# A nanobody against a DUF1905 domain-containing protein

The target, a DUF1905 domain-containing protein from the Patescibacteria group: MKRDFSFTGIAQQFPGSGGWVYVAVPKKFTKDLKQQRRAWGMYPITAHIGTTSWKTKLMMKKGGDFFVALKTTIRNREKIAIGDQVAVSFKLE

The starting nanobody, numbered sequentially along its chain: QVQLVETGGGLVQAGGSLRLSCVASGGTVSIYYTGWFRQAPGKERDFVAGILWVGGGTYYQDSVKGRFTISRDNAKNTVYLQMNSLKPEDTAVYYCKAELADRETYEPIDSVWGRGTLVTVSS

The two are predicted to dock like this:
Amino acid sequence: MKRDFSFTGIAQQFPGSGGWVYVAVPKKFTKDLKQQRRAWGMYPITAHIGTTSWKTKLMMKKGGDFFVALKTTIRNREKIAIGDQVAVSFKLE
Amino acid sequence: QVQLVETGGGLVQAGGSLRLSCVASGGTVSIYYTGWFRQAPGKERDFVAGILWVGGGTYYQDSVKGRFTISRDNAKNTVYLQMNSLKPEDTAVYYCKAELADRETYEPIDSVWGRGTLVTVSS
Repeated sequence: MKRDFSFTGIAQQFPGSGGWVYVAVPKKFTKDLKQQRRAWGMYPITAHIGTTSWKTKLMMKKGGDFFVALKTTIRNREKIAIGDQVAVSFKLE
Repeated sequence: QVQLVETGGGLVQAGGSLRLSCVASGGTVSIYYTGWFRQAPGKERDFVAGILWVGGGTYYQDSVKGRFTISRDNAKNTVYLQMNSLKPEDTAVYYCKAELADRETYEPIDSVWGRGTLVTVSS
């Protein structure tokens, strides 16, 4: 069962003032991730960008695909701006 | 502190409908996820449906998909569970749960449960 995922995504922000910054997980992974579902739809993961790893949760966005939130400290350390291409990997816990 | 109050439970015949409300107060800008869970007598508390306040994704347990709809009204700090085509096996105490995160850093803070509302579906 696949537990490690790697991709490149665009840093985007959800609409509205103060919206979270995220990268979308490619649609090709959605079926596999849903087959590994948790009871309430958020999956504990360890995410990795550049030299930084952090614990977070894989979350579903409108439309049924997943995203990884890019919290402020990670963006500051890795110098990620909205619109940047970001190489992301994560491991299911 | 965030507090959650569930309303809308009651007795209904099979095939009927109920709408549950989960009203949040106190620091609600911290909420990023609200879920409905249920606990039947002698059973563990099980997930029913959830909604992200961020991104708008919704989740449903397979047994309720197509019959239940979760939605929210941000202006009222309320999450709804519309329950249609109710069956006796839907009988349970229904609880809402909110997950909280720091609005600026996205760091998890805590989670909060409501006190529950009883739904009884008679045959």

Every structure and binding outcome here is a prediction, with no experimental measurement behind it.

## The CDR2 glycines and CDR3 glutamates

We began with G56E and G57I together, and this variant was predicted to fall far below the starting design, our first baseline. Both CDR2 glycines had grazed the target's Lys62, and Gly57 also lay near its Met60 and Lys61. The variant had no reliable docked structure. Larger side chains may have crowded the loop, though either change could have been responsible.

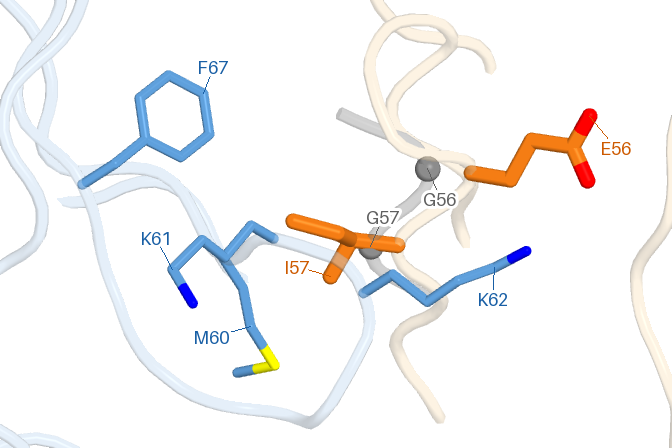
G56E and G57I laid onto the earlier pose near target Met60, Lys61 and Lys62, with old side chains gray, new ones orange and target residues blue. In every panel, a dashed line is a polar contact in that particular model; the description keeps to bonds found in a majority of the models.

Our model suggested that E99L severely hindered recognition. In CDR3, Glu99 had rested against the target's Trp40 and formed a salt bridge with its Lys57. Leucine cannot pair with a charge, which may be why no convincing complex emerged.

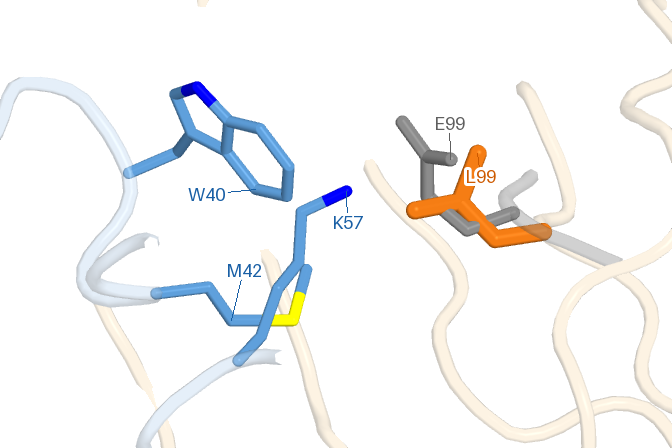
E99L with target Trp40, Met42 and Lys57.

The outcome of E107Q was a loss of predicted binding. This CDR3 glutamate's salt bridge to the target's Lys71 became a hydrogen bond, and binder Asp62 lost its own salt bridge to target Arg37. The negative charge apparently suited its lysine partner better than a neutral amide did.

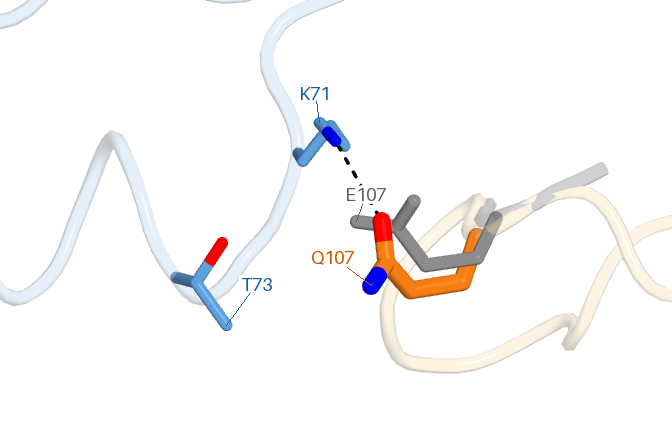
E107Q with target Lys71 and Thr73.

## CDR1 and the body of CDR2

With T34H, the nanobody was predicted to perform far worse than the baseline. Thr34, in CDR1, had no steady target contact, yet the variant could not be placed with confidence. Contacts did not explain this, although a bulky ring might have disturbed the nanobody's own packing.

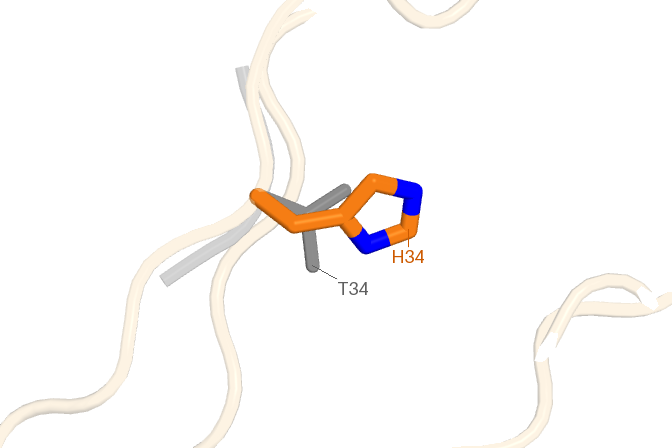
T34H, with no target residue close enough to draw.

The model indicated that G57A sharply weakened recognition. The added methyl group touched the target's Lys61, but binder Gly55 lost its backbone hydrogen bond to target Lys62, and binder Tyr59 lost one to target Gly41. Even this small side chain seemed enough to unseat CDR2.

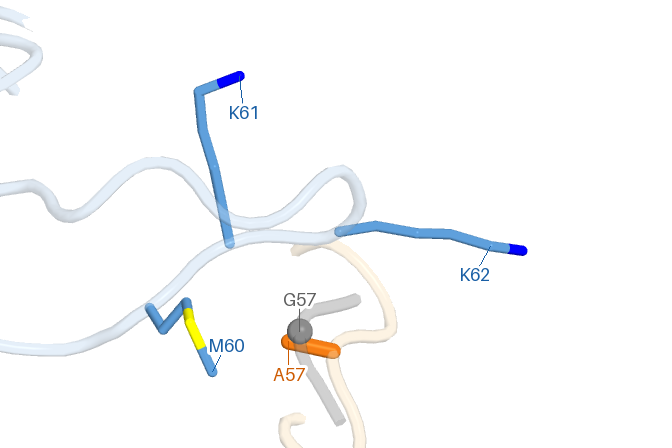
G57A with target Met60, Lys61 and Lys62.

The result of L52Y was a gain in predicted binding. In CDR2, leucine had contacted the target's Met59, Met60 and Phe67; tyrosine kept both methionines and exchanged Phe67 for Met42. Flexible, sulfur-bearing side chains fit well around aromatic rings, a plausible source of the gain. Binder Tyr59 also traded its hydrogen bonds to the target backbone for one with target Arg37. This variant became the baseline.

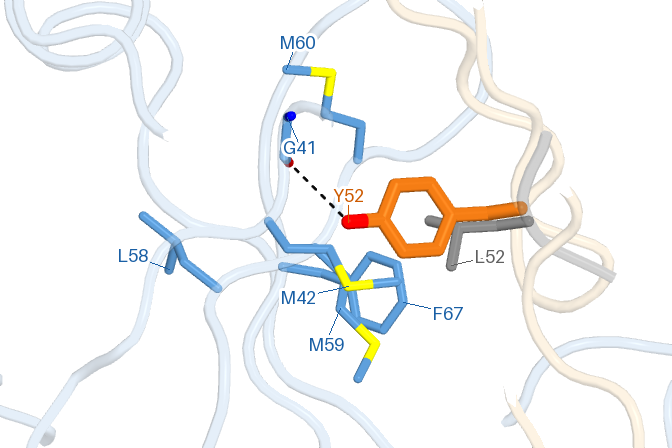
L52Y with target Met42, Met59, Met60 and Phe67.

## CDR3 beside the target's Trp20

We assessed W53S with Y106F, and the modelled binder fell far short of the baseline. Position 53, in CDR2, had no steady target contact either way. In CDR3, Tyr106 had lain against the target's Trp20, Leu70 and Lys71 and hydrogen-bonded to its Val21 backbone, whereas phenylalanine kept only Trp20. The missing hydroxyl may have mattered, but Trp53 could also have been supporting its loop.

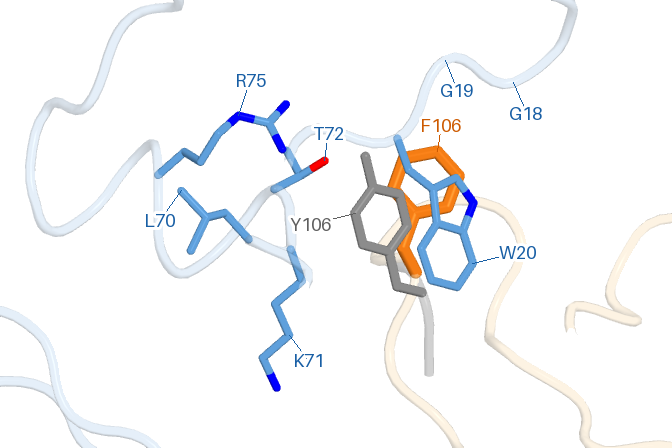
Y106F with target Trp20, Leu70 and Lys71.

Our model suggested that A101Y with Y106I greatly impaired recognition. Tyrosine at CDR3 position 101 contacted only the target's Trp20, as alanine had. Ile106 also kept just Trp20, losing the Val21 hydrogen bond and the other packing. A purely nonpolar residue at 106 was again a suspect, though the effect could not be separated from the added bulk at 101.

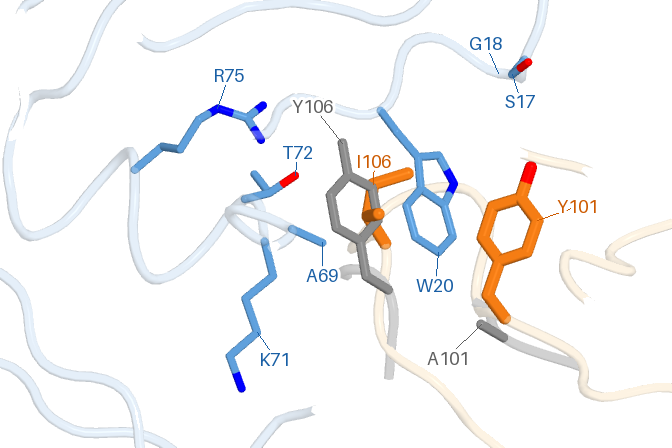
A101Y and Y106I with target Trp20, Ala69 and Lys71.

The outcome of Y52F with Y106K was stronger predicted binding. Phe52 kept the target's three methionines, so those contacts needed no hydroxyl. Lys106 lay against target Trp20 and Lys71 and hydrogen-bonded to the backbone of target Gly18, offering, like tyrosine, a nonpolar body with a polar tip. Binder Val54 also reached target Phe67, and binder Thr105 gained hydrogen bonds to target Thr72. Neither change could be credited alone, and both entered the baseline.

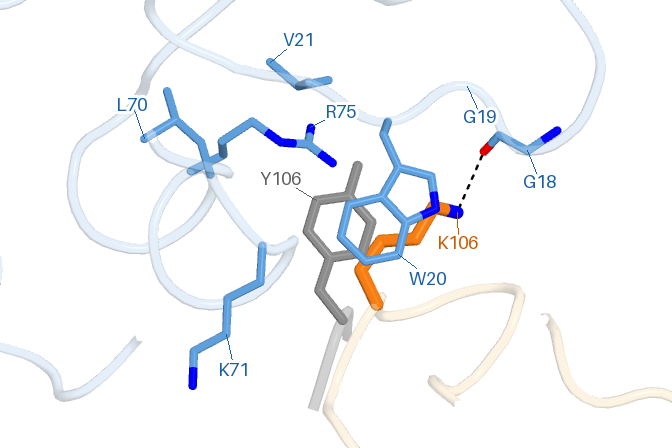
Y106K with target Gly18, Trp20 and Lys71.

## Around the target's Trp40 and methionines

Carrying Y59W and K97W, the nanobody was predicted to do far worse than the baseline. Tyr59, in CDR2, had hydrogen-bonded to the target's Arg37 and nestled against its Trp40, Gly41 and Met60, while Lys97, in CDR3, also touched Trp40. No dependable pose was found. Either large ring, or both, may have overfilled this area.

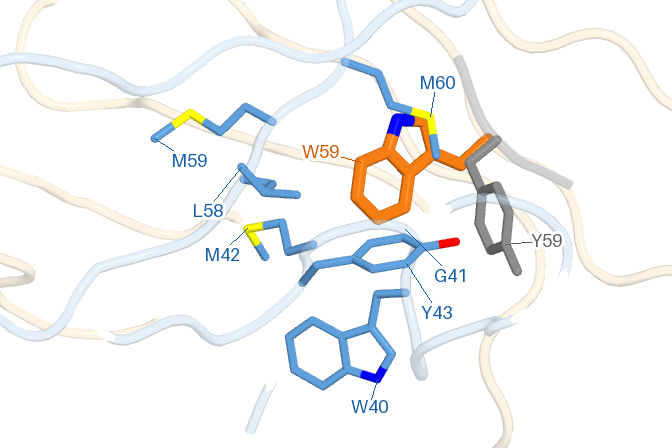
Y59W laid onto the earlier pose near target Trp40, Gly41 and Met60.

The model suggested that G57V badly hindered recognition. In this baseline, Gly57 formed a backbone-to-backbone hydrogen bond with the target's Met60, and with valine the binding mode became uncertain. Taken with the alanine result, this implied that the close approach required glycine's small size or backbone freedom.

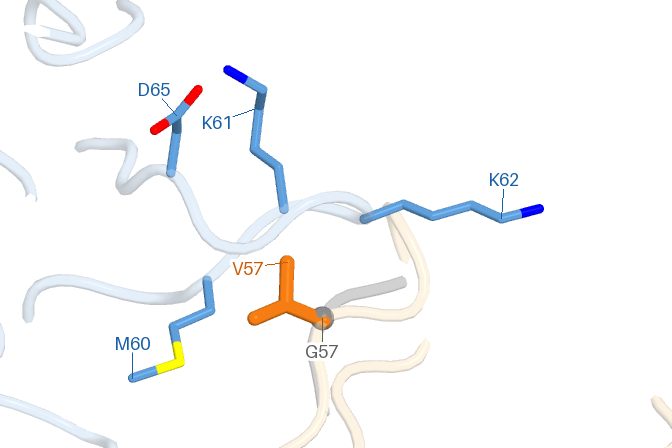
G57V laid onto the earlier pose near target Met60, Lys61 and Lys62.

F52G brought a large loss of predicted binding. Removing the ring ended this position's contacts with the target's Met42, Met59 and Met60, probably leaving a cavity. Binder Tyr59 and Lys97 also lost touch with target Trp40, as though the ring had helped seat the wider interface.

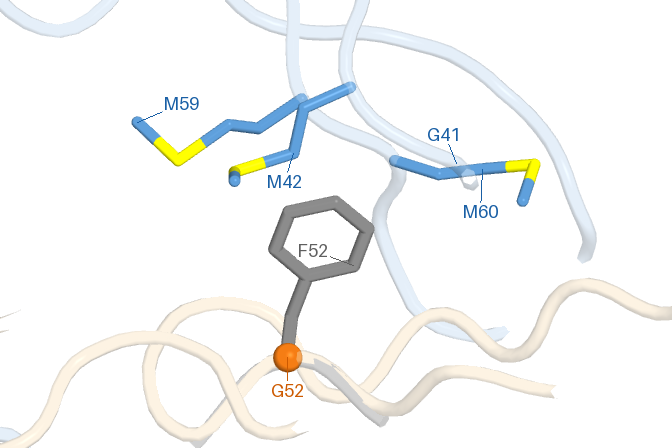
F52G with target Met42, Met59 and Met60.

We tested F52H with G57K, and the computed result was far below the baseline, with no trustworthy pose. Histidine put a polar ring where phenylalanine had met the target's methionines, and lysine replaced the glycine bonded to target Met60. Since other side chains at 57 had been costly on their own, this said little about histidine.

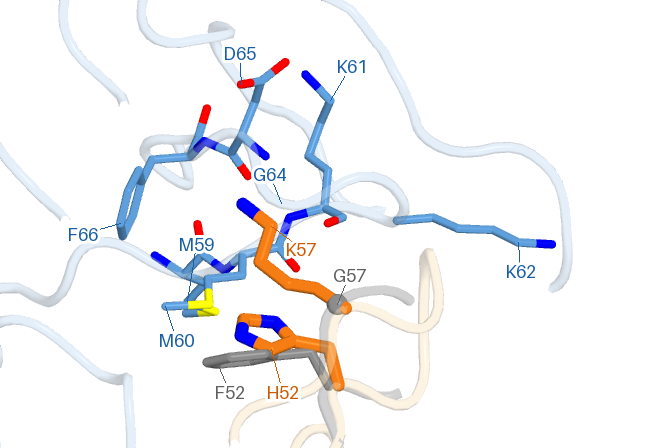
F52H and G57K laid onto the earlier pose near target Met59, Met60 and Lys61.

Our model indicated that Y59R greatly reduced recognition. Arginine kept the target's Gly41 and Met60 and reached its Tyr43, but gave up Trp40 and Arg37. Charge repulsion from Arg37 may have contributed. New contacts elsewhere, including a restored salt bridge from binder Glu99 to target Lys57, did not compensate.

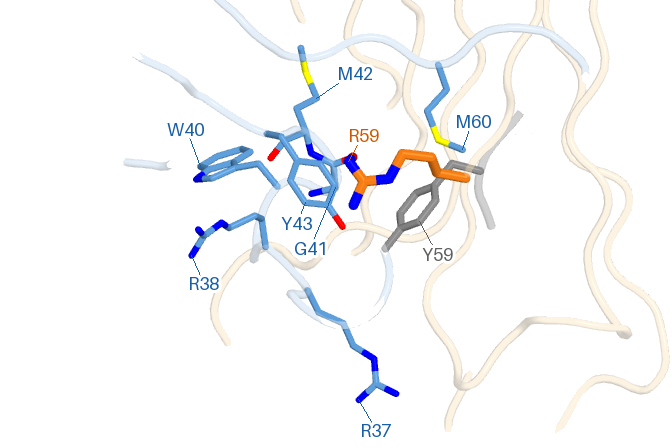
Y59R with target Arg37, Trp40, Gly41, Tyr43 and Met60.

The outcome of Y32Q was a steep drop in predicted binding. This CDR1 tyrosine had rested on the target's Trp20 and Met59, and the variant yielded no credible complex. A flexible, polar glutamine was presumably a poor substitute for a ring against those nonpolar side chains.

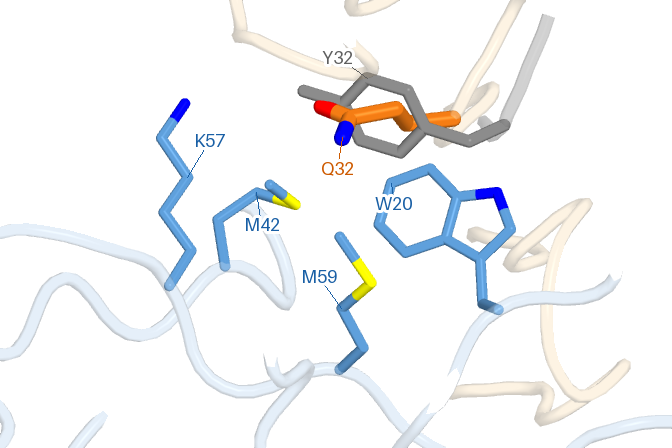
Y32Q with target Trp20, Met42 and Met59.

## Along the CDR3 loop

With D110G, the nanobody was predicted to outperform the baseline. Neither residue at 110 made steady target contact, and two hydrogen bonds disappeared, one from binder Thr105 to target Thr72 and one from binder Glu107 to target Thr73. The contacts therefore offered no explanation, though glycine may have relaxed the loop. This variant became the baseline.

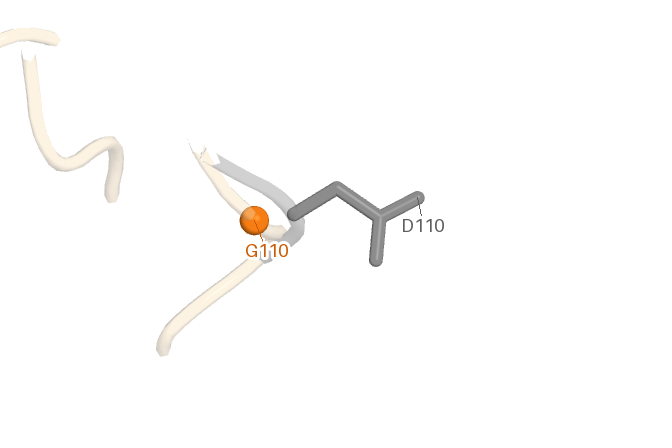
D110G, with no target residue close enough to draw.

Our model suggested that K106Y left recognition essentially unchanged. The restored tyrosine kept the target's Trp20 and Lys71, added its Leu70, and hydrogen-bonded to its Val21 backbone and Arg75 instead of Gly18. Binder Thr105 lost its backbone bond to target Thr72. Either residue seemed to serve here, hinting that the earlier paired gain owed more to Y52F, although the background now differed. The baseline kept lysine.

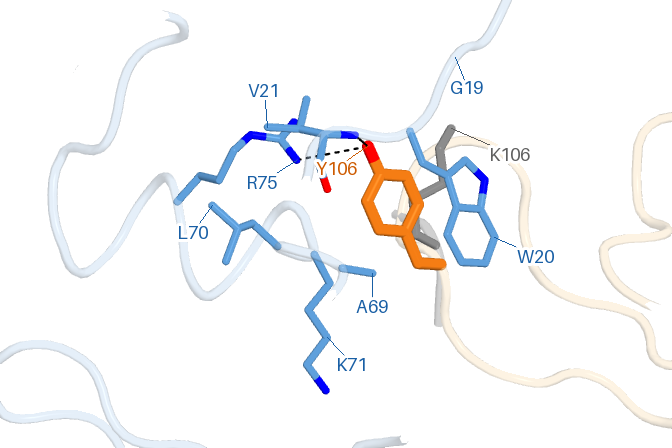
K106Y with target Trp20, Val21, Leu70, Lys71 and Arg75.

## What this target wants

The best design carried L52F, Y106K and D110G. It had a confidently modelled interface and was predicted to bind far better than the starting nanobody.

Its sequence: QVQLVETGGGLVQAGGSLRLSCVASGGTVSIYYTGWFRQAPGKERDFVAGIFWVGGGTYYQDSVKGRFTISRDNAKNTVYLQMNSLKPEDTAVYYCKAELADRETKEPIGSVWGRGTLVTVSS

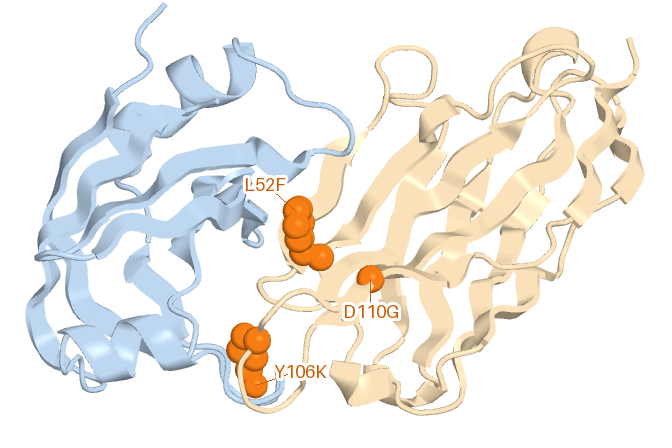
The final complex, with the target pale blue, the binder pale orange and the changed side chains as orange spheres.

The predictions favored aromatic rings on the target's nonpolar surface: phenylalanine or tyrosine at binder position 52 against the methionines, Tyr32 against target Trp20 and Met59, and Tyr59 beside target Trp40 and Gly41. Binder Tyr33, Phe37 and Phe47 also surrounded Trp40, but were never varied.

They also favored Gly57, whose backbone met target Met60, and a long, polar-tipped lysine or tyrosine at 106 beside target Trp20. Glutamate was preferred at 107, opposite target Lys71, and at 99, even though the final model lacked its salt bridge to target Lys57. Away from the contacts, threonine beat histidine at 34, and glycine beat aspartate at 110.

On these predictions, the things to avoid were a side chain at 57, losing the rings at 32 or 52, arginine at 59 and neutralizing either glutamate. Purely nonpolar residues at 106 and added bulk at 56, 59, 97 or 101 also looked risky, but were only tested alongside other changes.